# A nanobody against a DUF3024 domain

A proline, the second of two in a row, sits just past the end of a helix in a DUF3024 domain-containing protein from Lewinellaceae. That protein is our target, and its site offers a nanobody both nonpolar side chains and acidic ones. Every structure and binding effect here is computed, and none is measured.

Target sequence: MDNIKEYLDQYVQSIRPPAEIRPNLDINYSIENHSVYINEVRPRDYGNLADYRSYPNVKFTYVKSRNIWKIYWMRADLKWHAYTPAKEVNTIEDAIKVYDADEYGCFKG

Starting nanobody: QVQLAESGGGLVQAGGSLRLSCAASGRTDSIYAMGWFRQAPGKERDFVAGIGLDNGNTYYADSVKGRFTITRDNYKNTLYLQMDSLKPEDTAVYYCKGRLIDLEELRLYHVWGQGTLVTVSS

Predicted structure:
Amino acid sequence: MDNIKEYLDQYVQSIRPPAEIRPNLDINYSIENHSVYINEVRPRDYGNLADYRSYPNVKFTYVKSRNIWKIYWMRADLKWHAYTPAKEVNTIEDAIKVYDADEYGCFKG
Amino acid sequence: QVQLAESGGGLVQAGGSLRLSCAASGRTDSIYAMGWFRQAPGKERDFVAGIGLDNGNTYYADSVKGRFTITRDNYKNTLYLQMDSLKPEDTAVYYCKGRLIDLEELRLYHVWGQGTLVTVSS
């Protein structure tokens, strides 16, 4: 669990936009409870650089009893839905592979 | 508004070499990173190699380090993957991916090529 942050730091750094763009459009991750989120960070209102928001592209939820990660994506109804092509994976590294490939265009970013 | 077209796949004997190309067209100035992925039958699409277009940094999957080399030609908007010391395990459809910025919508997105098949026979 503790080395998950090191892996996430390395991955997110590898997919961030150029440094000059980051004040207006960036990517980060967050960990809350048993879930990891990959987020796009941008102003809520176009052109309003004082009102930044995080918009999650994907949620990975760790299920301790089964030692697996569940993958969810945000649909147009603004609810989390299971990612049917790969609902569960064994490791956070495998979850990141699924997100990074984004084979069906569900996660964007 | 960005299209990617892969070429250079084919059949090769184990130990041989191939060079894949990915030609980018359209609004190519919006591309900030490019990379190669591969997908074997029944498997997920796996990262192979990537390159940041603004800084030139390269990244490789452990399974290809020392055997594969990613390069680009900025003038031709073409990404290359030199694959040496090929193994049967390298058999897959290879896909080019571009990471893009849409400054008007303030969004990050990506595009895929259609893929090129590489078959490594023993």
């Amino acid at each position: 669990m503790d080395n998950i942050k090191e892996y996430l730091d390395q991955y997110v750094q590898s997919i961030r936009p150029p440094a000059e763009i980051r004040p207006n459009l960036d990517i980060n991750y967050s960990i809350e409870n048993h879930s990891v989120y990959i987020n796009e960070v941008r102003p809520r209102d176009y052109g309003n650089l004082a009102d930044y928001r995080s918009y999650p592209n994907v949620k990975f939820t760790y299920v301790k009893s089964r030692n697996i990660w569940k993958i969810y994506w945000m649909r147009a109804d603004l609810k989390w839905h299971a990612y049917t092509p790969a609902k569960e994976v064994n490791t956070i590294e495998d979850a990141i592979k699924v997100y990074d490939a984004d084979e069906y265009g569900c996660f964007k970013g | 508004q960005v299209q990617l077209a892969e070429s250079g796949g084919g059949l090769v004997q184990a130990g041989g070499s191939l060079r894949l190309s990915c030609a980018a067209s359209g609004r190519t100035d919006s591309i900030y990173a490019m990379g190669w992925f591969r997908q074997a039958p029944g498997k997920e699409r796996d990262f192979v190699a990537g390159i940041g277009l603004d800084n030139g940094n390269t990244y490789y999957a452990d399974s290809v380090k020392g055997r594969f080399t990613i390069t680009r030609d900025n003038y031709k908007n073409t990404l290359y993957l030199q694959m040496d010391s090929l193994k049967p395990e390298d058999t897959a459809v290879y896909y080019c991916k571009g990471r893009l910025i849409d400054l008007e919508e303030l969004r990050l997105y990506h595009v895929w090529g259609q893929g090129t098949l590489v078959t490594v026979s023993s």

Numbering runs sequentially along each chain rather than by an antibody scheme. All edits are to the binder, and each variant is built on and compared with the reference, the best design so far.

## The target's Ile15 and Asp102

Problem: The binder's Ala33, in CDR1, has no lasting contact, while His110, in CDR3, rests against target Asp102. What do p.Ala33Ile and p.His110Asn do together?

Solution: Predicted binding is improved, and this variant becomes the reference. Ile33 reaches target Ile15, and Asn110 hydrogen-bonds to target Asp102. Both pairings make chemical sense, a hydrocarbon with a hydrocarbon and an amide with a carboxylate, so either could explain the gain.

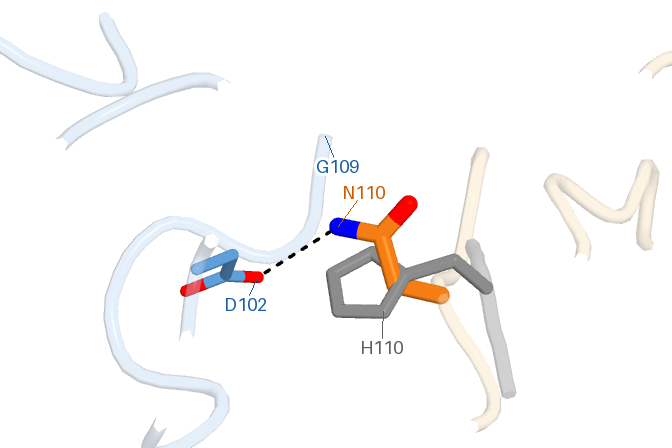
The p.His110Asn edit beside target Asp102 and Gly109, with the old side chain gray, the new one orange and target residues blue. In every panel, a dashed line is a polar contact in that particular model; a bond that most other predictions lack is treated as absent in the text.

Problem: Binder Ile33 touches target Ile15, and Tyr59 in CDR2 touches target Ser14. Arg107 in CDR3 forms a salt bridge with target Glu40, close to the like-charged target Arg42. How do p.Ile33Leu, p.Tyr59Met and p.Arg107Gly fare?

Solution: They are predicted to diminish binding, so the reference stands. Leu33 and Met59 keep the same partners, but Gly107 only grazes target Leu25 and Glu40. The missing salt bridge is a plausible cause, though untested alone.

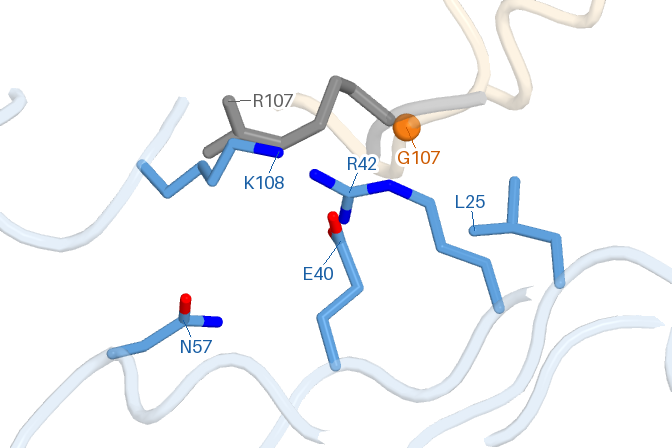
The p.Arg107Gly edit near target Leu25, Glu40 and Arg42.

Problem: Binder Ile33 meets target Ile15, Glu104 in CDR3 brushes target Tyr46, and Asn110 bonds to target Asp102. What follows from p.Ile33Val, p.Glu104Ile and p.Asn110Tyr?

Solution: The result is a predicted loss. Tyr110 hydrogen-bonds to target Asp102 and lies against Lys108 and Gly109, but the shorter Val33 lets go of target Ile15, and Ile104 finds no steady partner. Framework Arg45 also loses its salt bridge to target Glu103. These losses may outweigh the tyrosine's added contact.

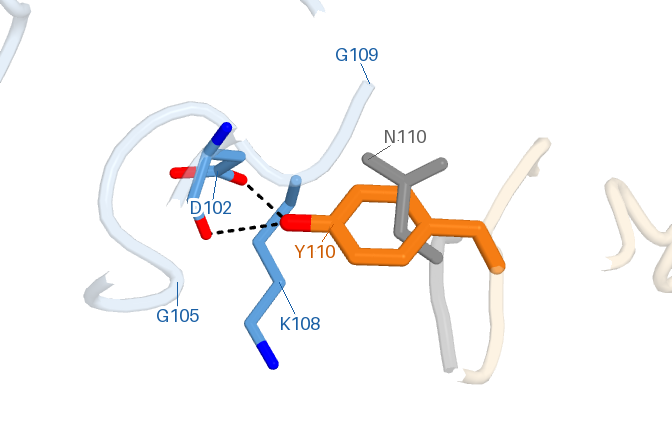
The p.Asn110Tyr edit among target Asp102, Lys108 and Gly109.

## The target's Pro18 and the surface under CDR3

Problem: The binder's Asp54, in CDR2, sits against target Pro18. What is the effect of p.Asp54Pro?

Solution: Predicted binding is sharply reduced, and no reliable bound arrangement emerges. Proline restricts the backbone and removes a carboxylate, so the loop may depend on the shape or charge that aspartate gives it.

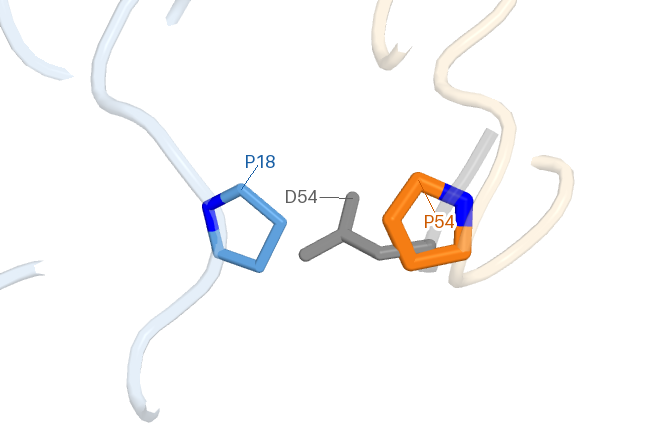
The p.Asp54Pro edit next to target Pro18.

Problem: Besides Asp54 on target Pro18, the binder has Leu106 against target Asn24, Pro43 and Tyr46, and Arg107 paired with target Glu40. What happens with p.Asp54Asn, p.Leu106Ile and p.Arg107Lys?

Solution: This brings a large predicted loss, with no trustworthy model of the complex. Each edit looks conservative, yet one removes a charge, one moves a branch toward the backbone and one changes how a charge is presented. We cannot tell which matters.

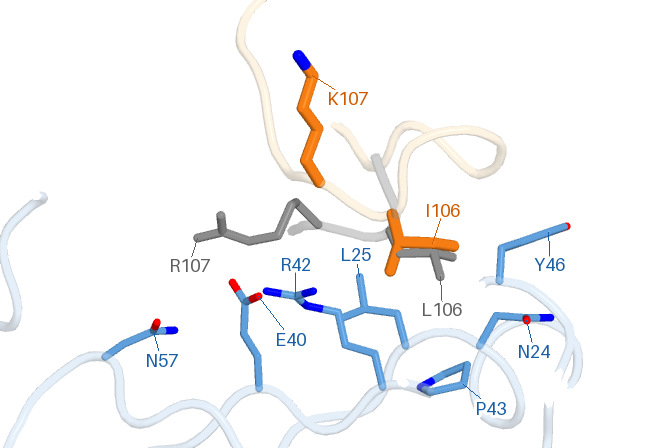
The p.Leu106Ile and p.Arg107Lys edits near target Asn24, Glu40, Pro43 and Tyr46.

Problem: In CDR3, Ile101 touches target Ile21. Leu108 nestles against target Leu25 and Ile27, with its backbone hydrogen-bonded to target Glu40. Where do p.Ile101Val and p.Leu108Tyr lead?

Solution: The pair is predicted to diminish binding greatly, and the binder's placement becomes uncertain. Valine may fall short of target Ile21, or tyrosine may be a poor fit for the aliphatic patch that leucine covers.

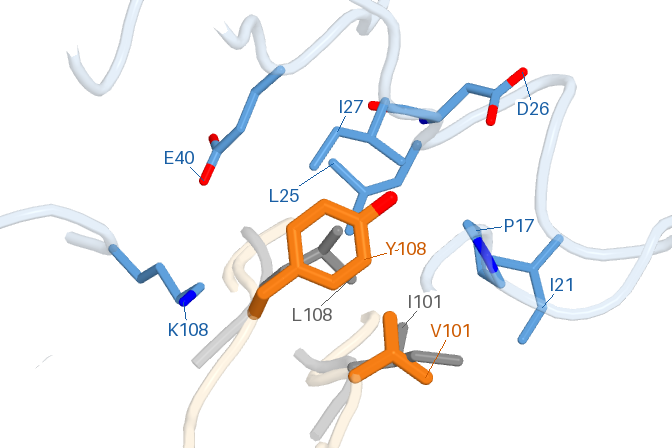
The p.Leu108Tyr and p.Ile101Val edits with target Ile21, Leu25, Ile27 and Glu40.

Problem: Binder Ile33 contacts target Ile15, Glu104 skims target Tyr46, and Leu108 covers target Leu25 and Ile27. What about p.Ile33Trp, p.Glu104Leu and p.Leu108Gln?

Solution: Predicted binding is much reduced, with no dependable pose to inspect. Tryptophan could crowd position 33, and glutamine would bring a polar amide to a greasy surface, but neither explanation is isolated.

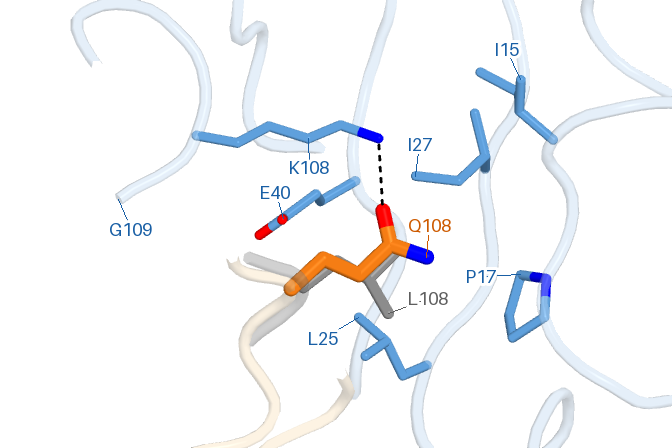
The p.Leu108Gln edit near target Leu25, Ile27 and Glu40.

## The target's helix end, Ser14 to Pro18

Problem: The binder's Gly52, in CDR2, has no side chain and no regular contact. What does p.Gly52Arg do?

Solution: It is predicted to boost binding, and the variant becomes the reference. Arg52 hydrogen-bonds to the backbone of target Ser14 and Arg16. Carbonyl oxygens at a helix end often lack partners, and arginine's long reach and donor-rich tip suit them. This apparently outweighs the nearby positive charge of target Arg22.

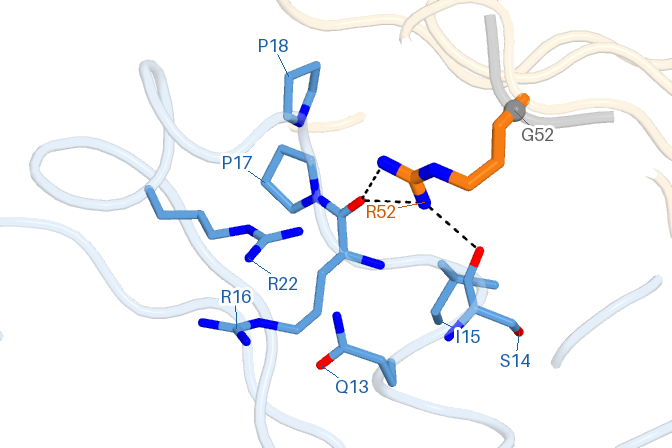
The p.Gly52Arg edit beside target Ser14, Arg16 and Arg22.

Problem: Tyr32, in CDR1, hydrogen-bonds to the backbone of target Ile15 and lies along Arg16, Pro17 and Pro18. How does p.Tyr32Arg compare?

Solution: A large predicted loss follows. Arg32 keeps only the contact with target Pro18. Aromatic rings stack well on prolines, and a flexible, charged chain probably cannot supply both that flat face and the well-placed hydroxyl.

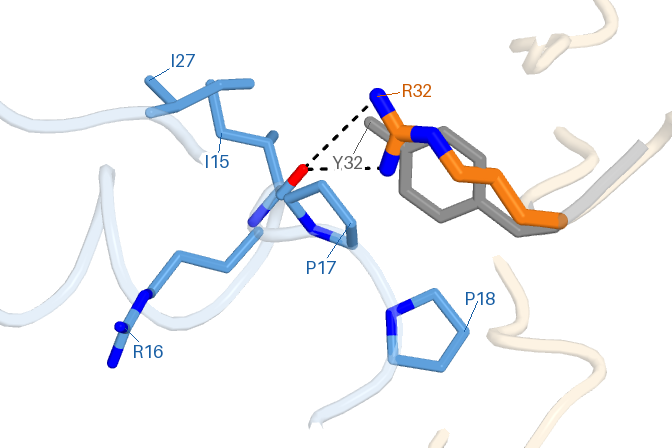
The p.Tyr32Arg edit along target Ile15, Arg16, Pro17 and Pro18.

Problem: Binder Asp54 still adjoins target Pro18. What comes of p.Asp54Phe?

Solution: Predicted binding is greatly reduced. Phe54 does touch target Pro18, but the binder's Arg52 loses its bond to the backbone of target Arg16. Aspartate may help position that arginine, although p.Asp54Pro was also costly before Arg52 arrived, which suggests a wider role in the loop.

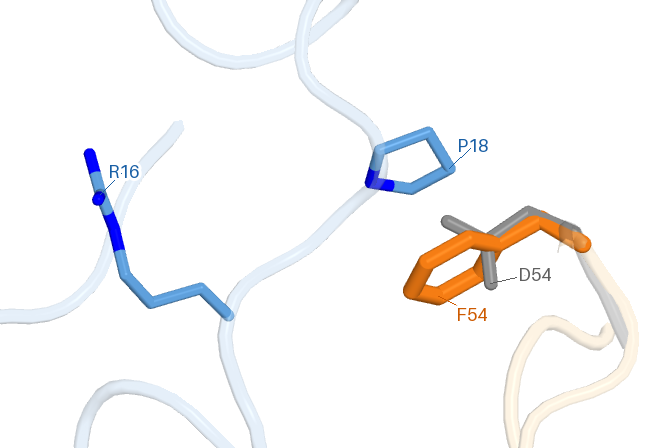
The p.Asp54Phe edit near target Arg16 and Pro18.

Problem: Binder Arg52 bonds to the backbone of target Ser14 and Arg16, close to target Arg22. What does p.Arg52Leu change?

Solution: It is predicted to diminish binding severely. Leu52 makes only glancing contact with target Ser14. It removes the like-charge pairing, but its side chain cannot donate hydrogen bonds, so bulk alone seems of little use here.

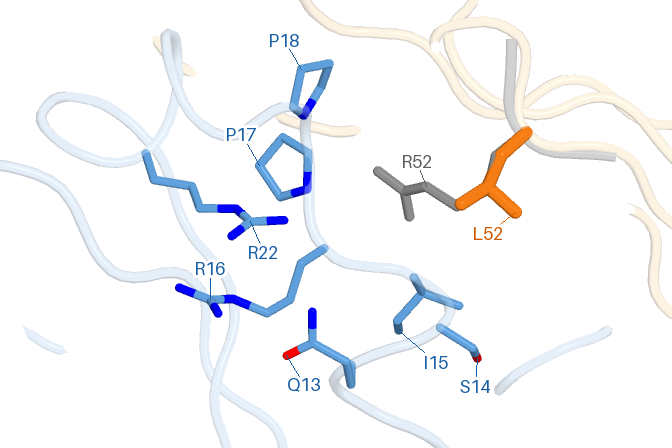
The p.Arg52Leu edit beside target Ser14, Arg16 and Arg22.

## The target's Lys108 region and the CDR2 side

Problem: Binder Tyr59 now scarcely meets target Ser14. In CDR3, Arg99 hydrogen-bonds to target Tyr11, touches Ile15 and forms a salt bridge with Asp100, while Tyr109 rests on target Gly109. What do p.Tyr59Glu, p.Arg99Leu and p.Tyr109Ser yield?

Solution: They yield a predicted gain, and all three enter the reference. Leu99 leans on target Lys108, Ser109 lightly touches target Lys108 and Gly109, and Glu59 has no stable partner. The binder's Leu108 gains a backbone-to-backbone hydrogen bond with target Gly109. Smaller side chains may let CDR3 settle closer despite the lost salt bridge, but no single edit can take the credit.

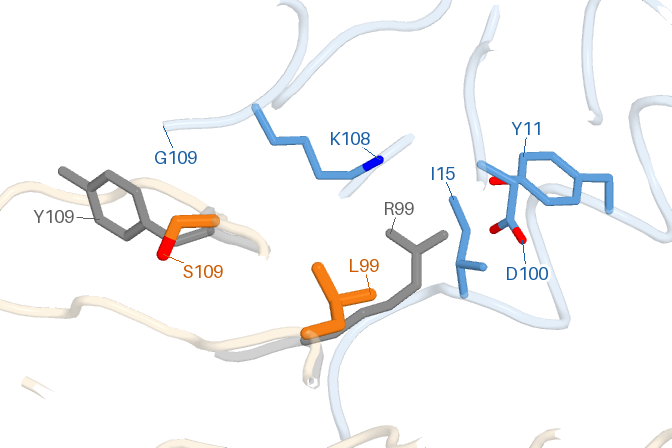
The p.Arg99Leu and p.Tyr109Ser edits among target Tyr11, Asp100, Lys108 and Gly109.

Problem: Binder Asp54 meets target Pro18. Leu108 now contacts target Leu25, Ile27, Glu40 and Lys108, and its backbone bonds to target Glu40 and Gly109. How do p.Asp54Ser and p.Leu108Glu perform?

Solution: Predicted binding is steeply reduced, and no convincing complex forms. Glu108 would put a negative charge beside nonpolar residues and target Glu40. Losing Asp54 could also be enough, given the earlier edits there.

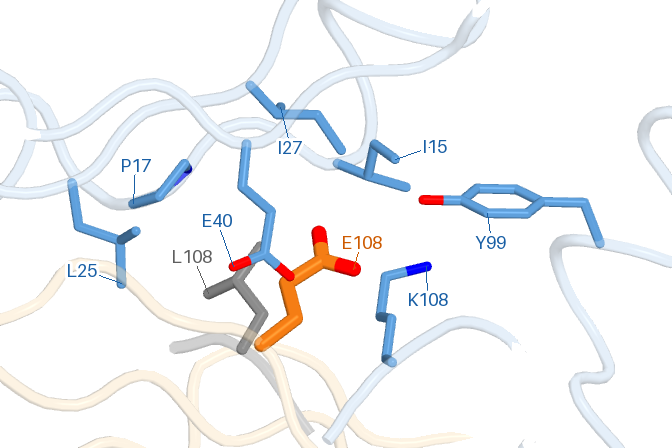
The p.Leu108Glu edit, laid onto the reference's pose, near target Leu25, Ile27, Glu40 and Lys108.

Problem: Binder Ile33 touches target Ile15, Arg52 holds the backbone of target Ser14 and Arg16, and Leu108 covers target Leu25 and Ile27. What is the outcome of p.Ile33Phe, p.Arg52Asp and p.Leu108Tyr?

Solution: The predicted loss is large, and the pose is unresolved. Two aliphatic side chains become bulky rings as a hydrogen-bond donor becomes an acid, and any of these could be responsible.

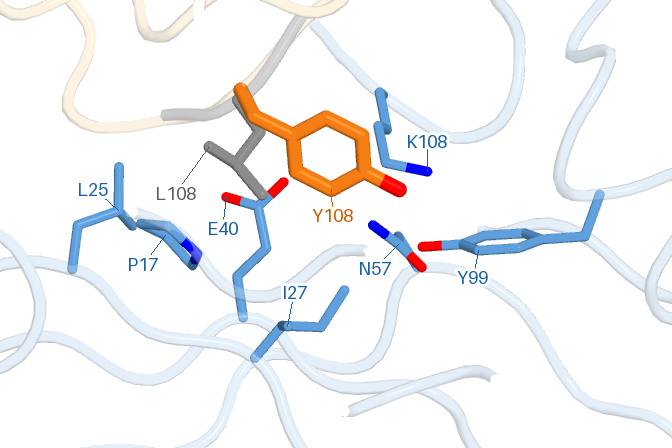
The p.Leu108Tyr edit, laid onto the reference's pose, near target Leu25, Ile27 and Glu40.

Problem: Binder Asn110 hydrogen-bonds to target Asp102, with target Lys108 nearby. What does p.Asn110Glu bring?

Solution: Predicted binding is reduced. Glu110 forms a salt bridge with target Lys108 but sits close to the equally negative Asp102. The binder's Leu99 and Leu108 lose contact with that lysine, and Ile33 leaves target Ile15. The new ion pair seems not to repay the repulsion and disturbed packing.

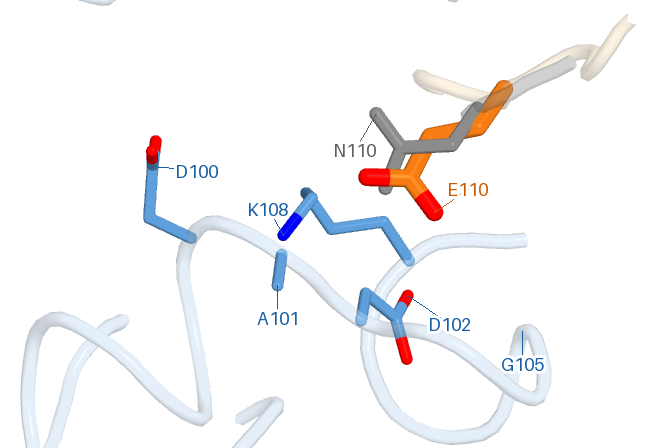
The p.Asn110Glu edit near target Asp102 and Lys108.

Problem: Binder Arg52 bonds to the backbone of target Ser14 and Arg16, near the positive target Arg22. What does p.Arg52Asp do alone?

Solution: It is predicted to diminish binding strongly. Asp52 hardly reaches target Ser14, and the binder's Asp54 ends up near the like-charged target Glu20. As with leucine, the likely problem is a side chain with nothing to donate to backbone carbonyls.

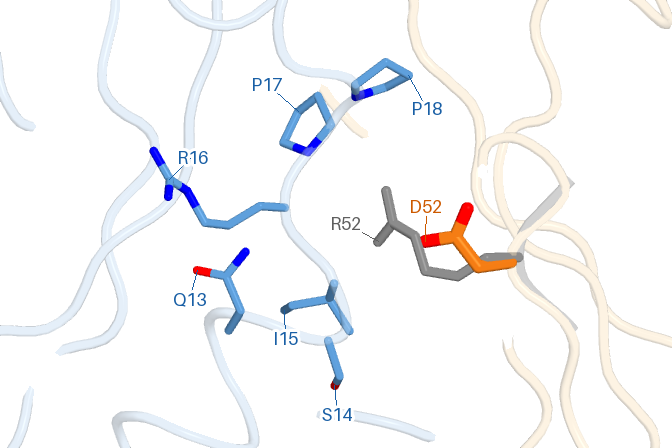
The p.Arg52Asp edit beside target Ser14 and Arg16.

## What this target wants

The best design carries p.Ala33Ile, p.Gly52Arg, p.Tyr59Glu, p.Arg99Leu, p.Tyr109Ser and p.His110Asn. Its interface is confidently modelled, and it shows a large predicted gain over the start.

Final nanobody: QVQLAESGGGLVQAGGSLRLSCAASGRTDSIYIMGWFRQAPGKERDFVAGIRLDNGNTEYADSVKGRFTITRDNYKNTLYLQMDSLKPEDTAVYYCKGLLIDLEELRLSNVWGQGTLVTVSS

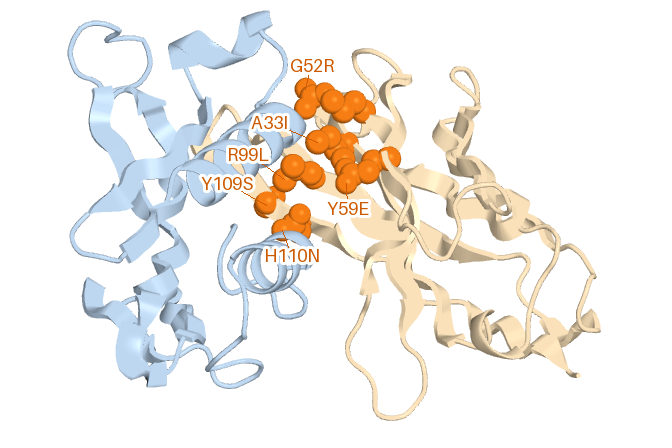
The whole final complex, with the target pale blue, the binder pale orange and side chains that differ from the start as orange spheres.

At the target's helix end and prolines, the predictions favor binder Tyr32 for its ring and hydroxyl, Arg52 as a long hydrogen-bond donor, and Asp54. Single edits support each. They also favor the neutral amide of Asn110 over an acid beside target Asp102.

With less certainty, since these positions changed only in combination, they favor aliphatic side chains on the target's nonpolar patches: binder Ile33 on Ile15, Ile101 on Ile21, Leu106 by Tyr46, and Leu108 on Leu25 and Ile27. The same caution applies to keeping Arg107 and to the trio of Glu59, Leu99 and Ser109. Binder Leu103, Lys97, Phe37, Arg45 and Trp112 also contact the target but remain untested.

The predictions argue against replacing Tyr32 with arginine, Arg52 with leucine or aspartate, or Asp54 with proline or phenylalanine. Aromatic, polar and acidic replacements for binder Leu108 are also best avoided, since every variant carrying one shows a large predicted loss.